The target is a DUF2155 domain-containing protein from Nitrospirota, or possibly one domain of it.

Target sequence: MYKRFIILTLLVTAITGLSSCSKKESPPPEPPKEQSSTMQDHPDHVDIQMPPAEHMKVIIPADVKSKWKGVILTVTDKNDLVMKDYTVPISGSLTIPGSKIEVKAGDFLPDLKIDGNIYTTSSSDLLNPAIYIIVNEGGKEIFSGWLFQKFPNIHPFKHQRFGITLKEPVTSL

Starting binder sequence: PSDEELEEIEDAKELLKEITGESEEDVEEVFEEVKNDDPLEFRDLDTSDLFYFMLRQIRERQRRRSQ

Folding the sequences together gives this model.
Amino acid sequence: MYKRFIILTLLVTAITGLSSCSKKESPPPEPPKEQSSTMQDHPDHVDIQMPPAEHMKVIIPADVKSKWKGVILTVTDKNDLVMKDYTVPISGSLTIPGSKIEVKAGDFLPDLKIDGNIYTTSSSDLLNPAIYIIVNEGGKEIFSGWLFQKFPNIHPFKHQRFGITLKEPVTSL
Amino acid sequence: PSDEELEEIEDAKELLKEITGESEEDVEEVFEEVKNDDPLEFRDLDTSDLFYFMLRQIRERQRRRSQ
Repeated sequence: MYKRFIILTLLVTAITGLSSCSKKESPPPEPPKEQSSTMQDHPDHVDIQMPPAEHMKVIIPADVKSKWKGVILTVTDKNDLVMKDYTVPISGSLTIPGSKIEVKAGDFLPDLKIDGNIYTTSSSDLLNPAIYIIVNEGGKEIFSGWLFQKFPNIHPFKHQRFGITLKEPVTSL
Repeated sequence: PSDEELEEIEDAKELLKEITGESEEDVEEVFEEVKNDDPLEFRDLDTSDLFYFMLRQIRERQRRRSQ
């Protein structure tokens, strides 16, 4: 999960200001977002809509990983409202025909859970299916994150022409 | 808030229950905390931002309980 803390606590979000150990006596209120011996700030242009998934890991039990080979993504073209389904291999990609949009599929989790800094699954059953995707347009990344089959409105891919949603996984290509 | 926005908020709460294992009551408590901490900023959050703010708060509560 991105370490950017909740906005309502932004002012005291870093370990330096929020820790309830004896440290709360030391630090004054502090605008810096990140404690680091190298306080050089980031390159700007971080998308604030979805924090990067830095320091998060995906752990998938081997039997779950071997079962699922790909996902079906539904692509909606908003110009004509046509929806088309594409089968995309896990770790593979799809180029949306007639566009410069490339969709790279990462890991699939049939029952997504978060445990600390780990994305994992609690079951091989499709109880909360999610696919990680990275979308490039003209070679530039414009989106990355999880698409949730049951909750397509949570962190949706937003684009003026195309919608992309997770329809279902597949066990064979 | 529109009916669609209210449904999105309920979807976010349901997803939080599923991915974190927290009860409905605890998720509602976190929702009220986020809403009441800074009501002006809350008005401007879209549902994706709200989801991640709540997730962070839930993870912090879980961290405190496990220590």

All structures and binding effects described here were computed, and experiments would be needed to confirm them.

## Step 1: Glu18Leu

In the Glu18Leu variant, the binder's predicted hold on the target was stronger. Glu18, in the first helix, had formed a salt bridge with the target's Lys150. Leucine instead packed against the target's Asn128 and Phe151, keeping the backbone hydrogen bond to Lys113. Covering an aromatic ring was probably worth more than the ion pair, and this variant became the working design.

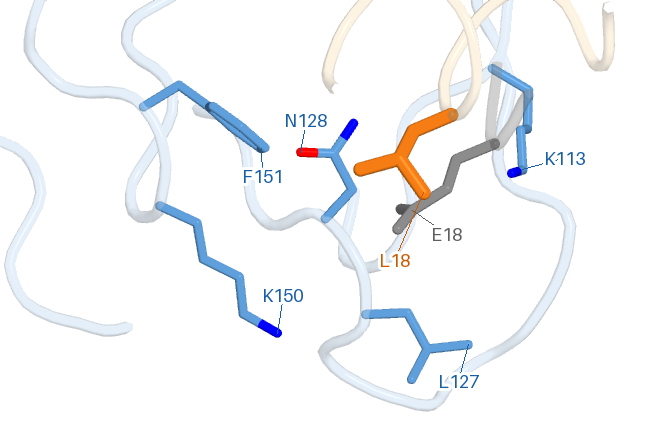
Glu18Leu near the target's Lys113, Asn128, Lys150 and Phe151, with the old side chain gray, the new one orange and target residues blue. Dashes in these pictures mark polar contacts in a single prediction; the text follows the consensus of the predictions, so the two can differ.

## Step 2: Glu8Asp

Glu8Asp gave essentially no change in predicted affinity. Glutamate, in the first helix, had only grazed the target's Asn153 and Ile154, whereas aspartate rested against Asn153 and hydrogen-bonded to it. Such a bond may do little more than replace one to water. Glu8 stayed.

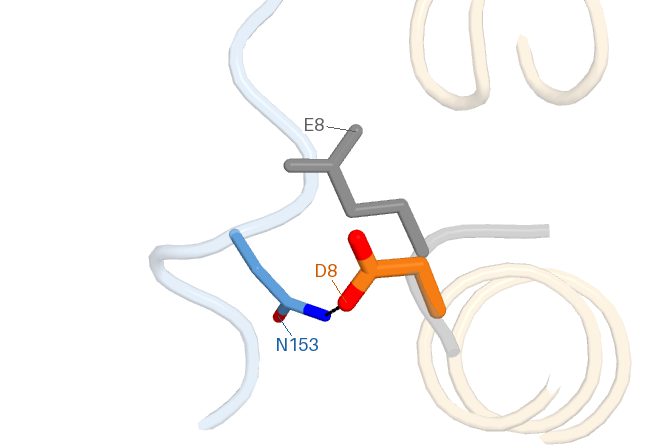
Glu8Asp beside the target's Asn153.

## Step 3: Ile19Ala

Ile19Ala was expected to raise affinity for the target. Like isoleucine, alanine at this first-helix position lay against the target's Leu112 and Ile114, with a main-chain hydrogen bond to Ile114. The smaller side chain may have let the binder settle more comfortably. As the pose shifted, the binder's Asp11 reached the target's Ile154, and its Ser48 gained a backbone-to-backbone hydrogen bond with His155 and a hydrogen bond to Lys158. Ala19 joined the working design.

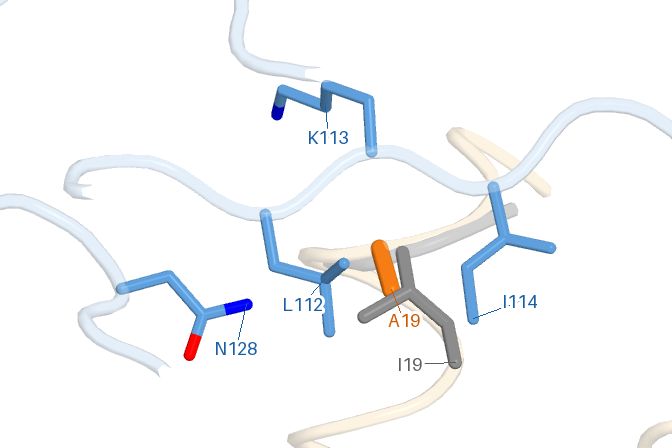
Ile19Ala with the target's Leu112, Lys113 and Ile114, the old binder overlaid on the new pose.

## Step 4: Leu45Trp

With Leu45Trp, the modelled hold on the target was weaker. The loop leucine had made no lasting target contact, and tryptophan only brushed the target's Tyr2 and Phe5. Meanwhile the binder's nearby Ser48 lost its new bonds, suggesting that the bulky ring disturbed the seating of this region. Leucine was retained.

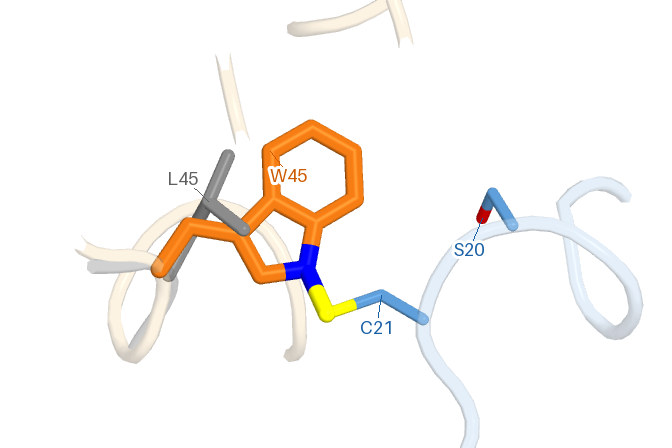
Leu45Trp near the target's Ser20 and Cys21, the old binder overlaid on the new pose.

## Step 5: Asp11Tyr

Asp11Tyr brought a large loss in predicted affinity. Aspartate, in the first helix, had sat against the target's Phe151 and Ile154. Tyrosine touched Phe151 and Asn153 instead, and the binder's Ser48 lost its main-chain bond to the target's His155. The ring was probably too large for this site, and the change was discarded.

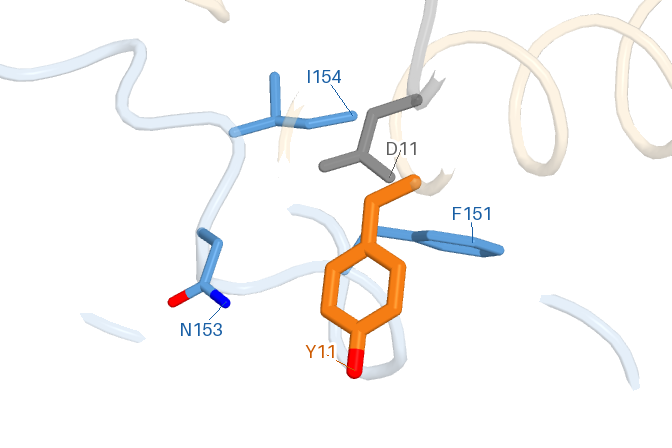
Asp11Tyr among the target's Phe151, Asn153 and Ile154.

## Step 6: Glu8Val, Glu14Asp and Gln57Lys

Together, Glu8Val, Glu14Asp and Gln57Lys were expected to raise affinity. Val8 only skimmed the target's Asn153 and Ile154, Asp14 kept glutamate's contact with Phe151, and position 57, in the fourth helix, stayed clear of the target. These contacts did not explain the gain, and no single change could be credited. All three entered the working design.

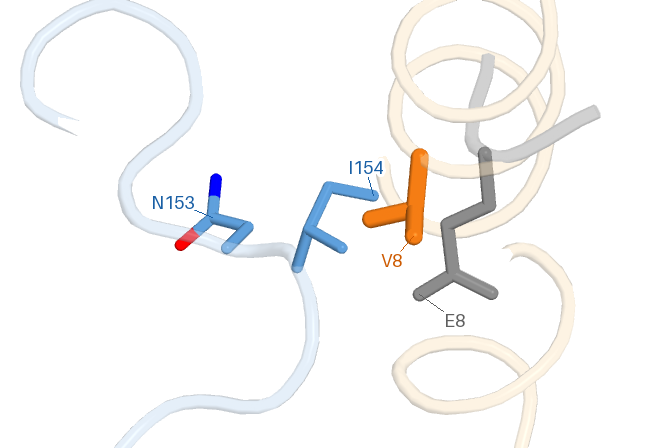
Glu8Val next to the target's Asn153 and Ile154.

## Step 7: Asp49Gly

In the Asp49Gly variant, the computed hold was weaker. Aspartate, in the fourth helix, had lightly touched the target's His155, and glycine made equally faint contact with Ile48. The binder's Ser48 and Arg59 lost their bonds to the target backbone at His155 and Gly116, respectively. Glycine's flexibility may have loosened the helix, and Asp49 remained.

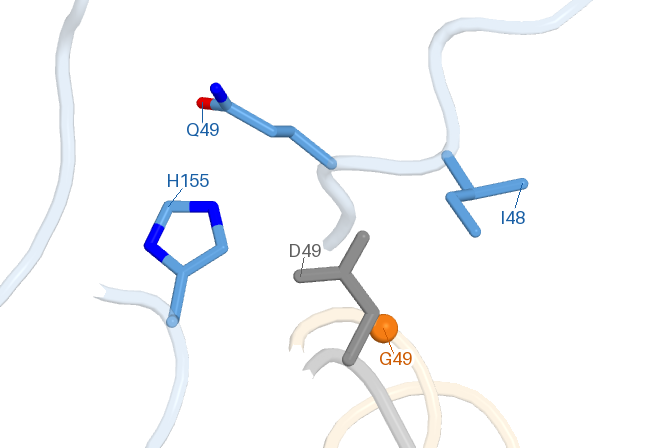
Asp49Gly near the target's Ile48, Gln49 and His155.

## Step 8: Leu18Met, Ala19Leu and Gln62Ile

The variant combining Leu18Met, Ala19Leu and Gln62Ile showed a large loss in predicted affinity. Positions 18 and 19 kept their target partners, and position 62, in the fourth helix, lost a marginal contact with the target's Gly116, yet the binder adopted a different pose. Renewed bulk at position 19 was a plausible cause, though it was not tested apart. None was kept.

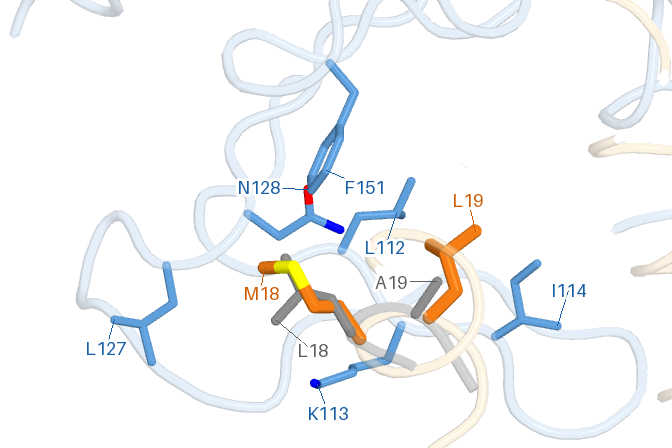
Leu18Met and Ala19Leu with the target's Leu112, Ile114, Asn128 and Phe151, the old binder overlaid on the new pose.

## Step 9: Phe51Leu

Phe51Leu was expected to lower affinity sharply. From the fourth helix, phenylalanine had spanned the target's Ile114 and Ile154. Leucine kept Ile154 and met Phe148 but no longer reached Ile114, and the binder's Ser48 lost its bonds to His155 and Lys158. Hydrophobicity alone apparently could not replace the ring's reach, so Phe51 stayed.

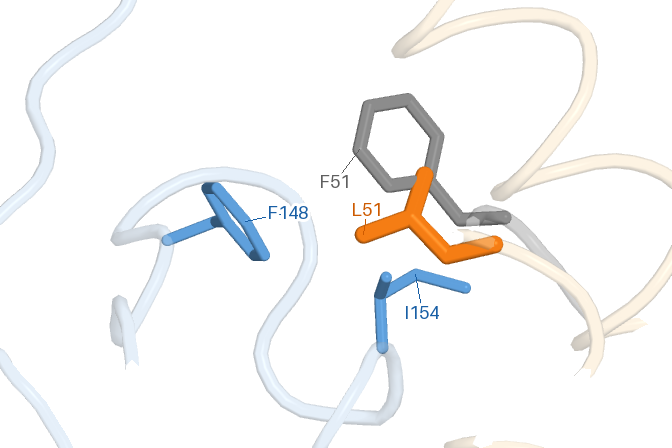
Phe51Leu with the target's Phe148 and Ile154, the old binder overlaid on the new pose.

## Step 10: Ala12Ile, Glu24Lys and Asp46Gly

With Ala12Ile, Glu24Lys and Asp46Gly, the predicted hold was weaker. Ile12, in the first helix, pressed more fully on the target's Ile154 than alanine had, while position 24 remained off the interface. Glycine removed the salt bridge from the binder's loop residue Asp46 to the target's Lys158, and the binder's Leu18 slipped off Phe151. Either crowding or the missing charge could have contributed. The set was dropped.

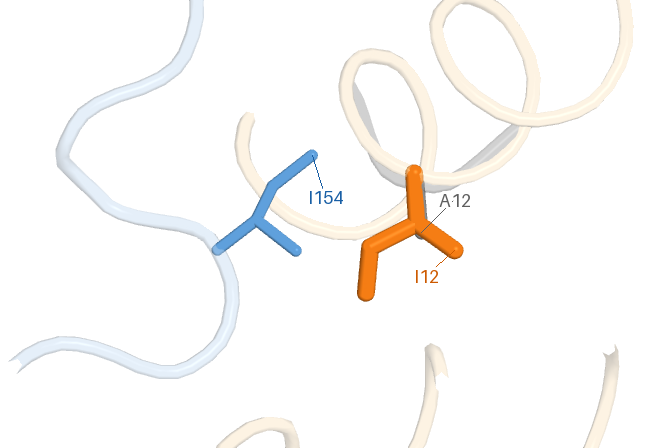
Ala12Ile beside the target's Ile154, the old binder overlaid on the new pose.

## Step 11: Ala19Phe

Ala19Phe produced a large loss in computed affinity. The ring added the target's Lys113 and Tyr119 to alanine's partners, Leu112 and Ile114. Elsewhere, however, the binder's Asp11 left Ile154 and its Ser48 lost the bonds to His155 and Lys158, reversing gains from step 3. Bulk here seemed to lever the binder out of position, and alanine was retained.

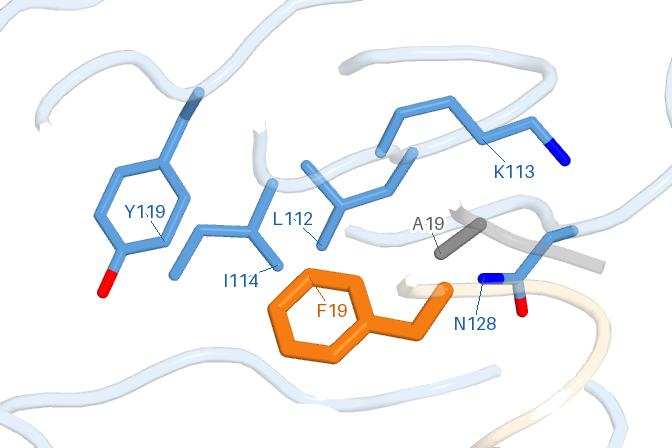
Ala19Phe among the target's Leu112, Lys113, Ile114 and Tyr119.

## Step 12: Thr20Ala

Thr20Ala was expected to leave affinity largely intact. Both residues, in the binder's first helix, only grazed the target's Ile114, so threonine's hydroxyl probably contributed little. Added contacts with the target's Ile48, Met50 and Pro51 brought no evident benefit, and the working design kept Thr20.

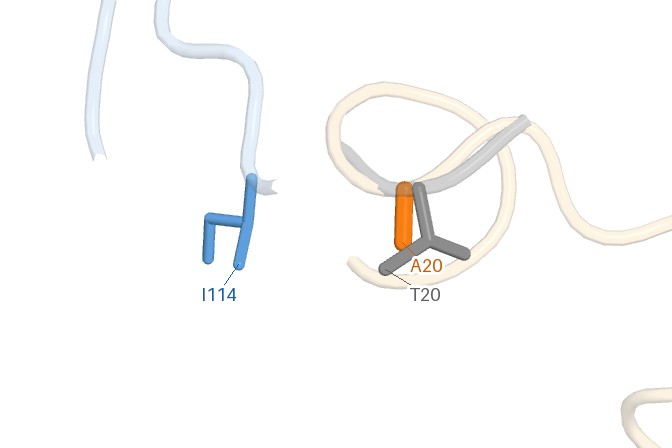
Thr20Ala near the target's Ile114, the old binder overlaid on the new pose.

## Step 13: Asp14Ser

In the Asp14Ser variant, the modelled hold was about the same. Serine rested on the target's Phe151 as aspartate had, suggesting that this first-helix contact needed no negative charge. The binder's Arg59 lost its bond to the target's Gly116 without apparent cost. Asp14 remained.

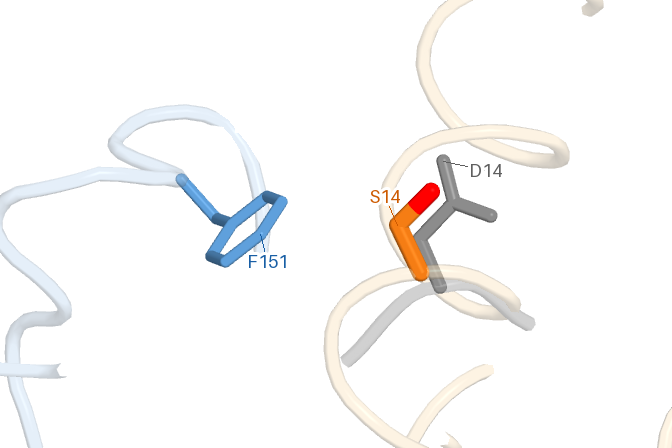
Asp14Ser against the target's Phe151.

## Step 14: Asp49Tyr

Asp49Tyr gave no appreciable change in predicted affinity. Where aspartate had just brushed the target's His155, tyrosine lay against it and against Gln49 and Met50. These loop contacts may have been too exposed or mobile to add much, and the change was not adopted.

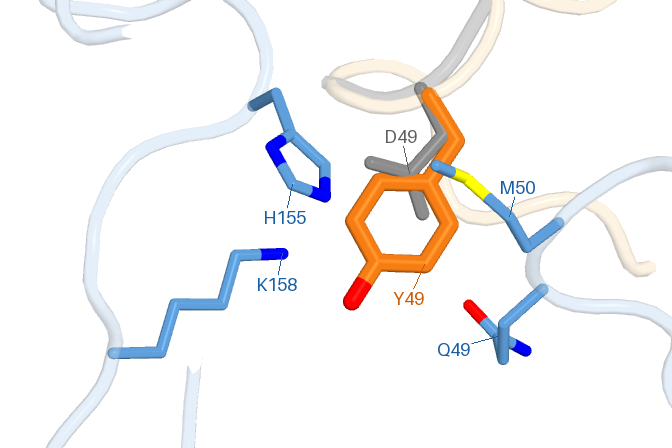
Asp49Tyr with the target's Gln49, Met50 and His155, the old binder overlaid on the new pose.

## Step 15: Ala12Ile, Ala19Ser and Asp49Gly

Combined, Ala12Ile, Ala19Ser and Asp49Gly were expected to lower affinity greatly. Ile12 again met the target's Ile154, Ser19 kept alanine's contacts, and Gly49 only skimmed the target's Gln49. The binder's Ser48 and Arg59 lost their bonds to the target backbone. Asp49Gly had been unfavorable alone, and a hydroxyl beside the target's nonpolar Leu112 and Ile114 may have added to the cost, as may the bulk of Ile12. None was carried forward.

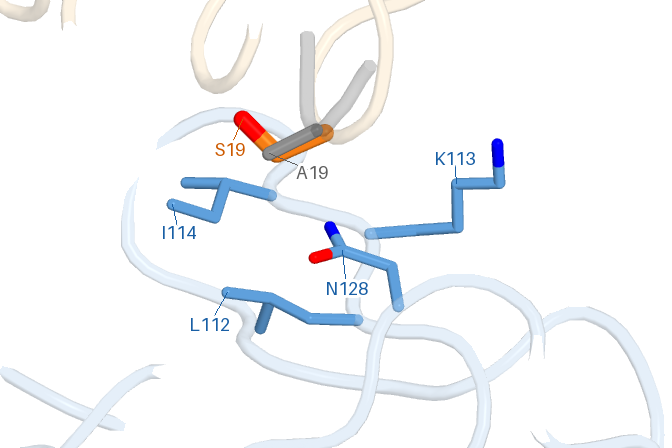
Ala19Ser beside the target's Leu112, Lys113 and Ile114.

## Step 16: Pro1Met

With Pro1Met, the predicted hold was essentially unchanged. Neither residue at the binder's amino terminus made a lasting target contact, which probably explained the indifference. Proline stayed.

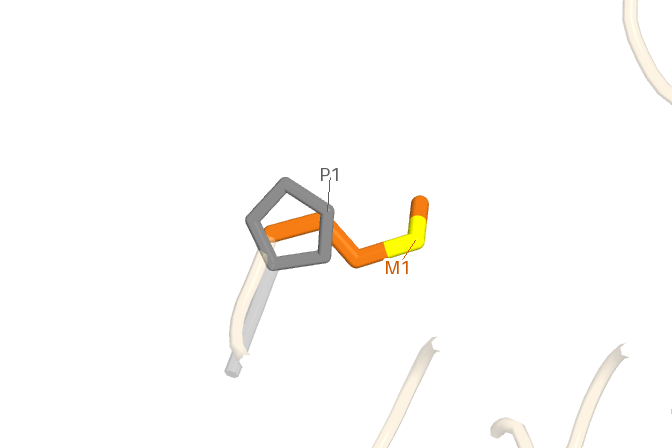
Pro1Met, with no target residue close enough to draw and the old binder overlaid on the new pose.

## Step 17: Phe51Ile

Phe51Ile caused a large loss in predicted affinity. Like leucine, isoleucine touched the target's Ile154 but lost Ile114, again suggesting a need for the ring's span. The binder's Asp46 salt bridge and Ser48 hydrogen bonds also disappeared, and new bonds from its Asp11 to the target's Asn153 did not compensate. Phe51 was retained.

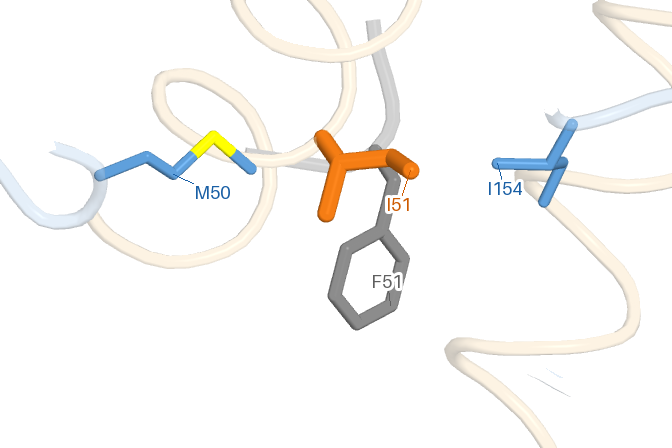
Phe51Ile near the target's Met50 and Ile154, the old binder overlaid on the new pose.

## The final design

The best design was that of step 6, carrying Glu8Val, Glu14Asp, Glu18Leu, Ile19Ala and Gln57Lys. It was predicted to bind far better than the starting binder, with a confidently modelled interface.

Final binder sequence: PSDEELEVIEDAKDLLKLATGESEEDVEEVFEEVKNDDPLEFRDLDTSDLFYFMLRKIRERQRRRSQ

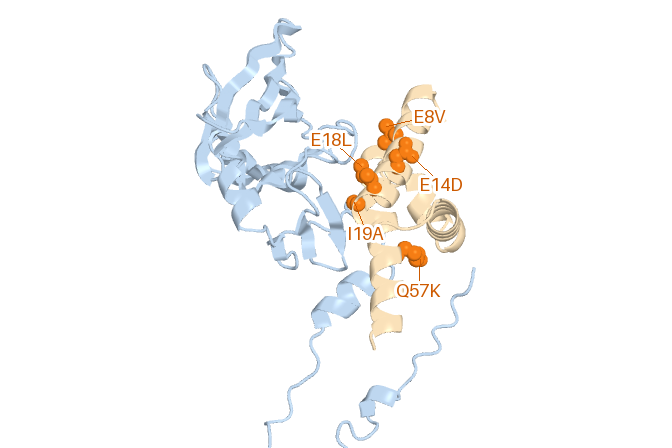
The final complex, with the target pale blue, the binder pale orange and side chains that differ from the start as orange spheres.

The predictions favored a closely fitted nonpolar core over the target's Leu112, Ile114, Phe148, Phe151 and Ile154. On the binder, this meant leucine at 18 against Phe151, a small nonpolar residue at 19, and phenylalanine at 51 bridging Ile114 and Ile154. The binder's Leu15 and Leu55, never varied, completed that core. Around it, the favored design bonded to the target backbone through residues 18, 19, 48 and 59, and engaged the target's Lys158 through Asp46 and Ser48.

The predictions argued against large rings at binder positions 11, 19 and 45, glycine at 49, and leucine or isoleucine at 51, while positions 1, 14 and 20 tolerated the replacements tried. Extra contact alone earned little, and every variant that lost the main-chain bond between the binder's Ser48 and the target's His155 was predicted to bind more weakly.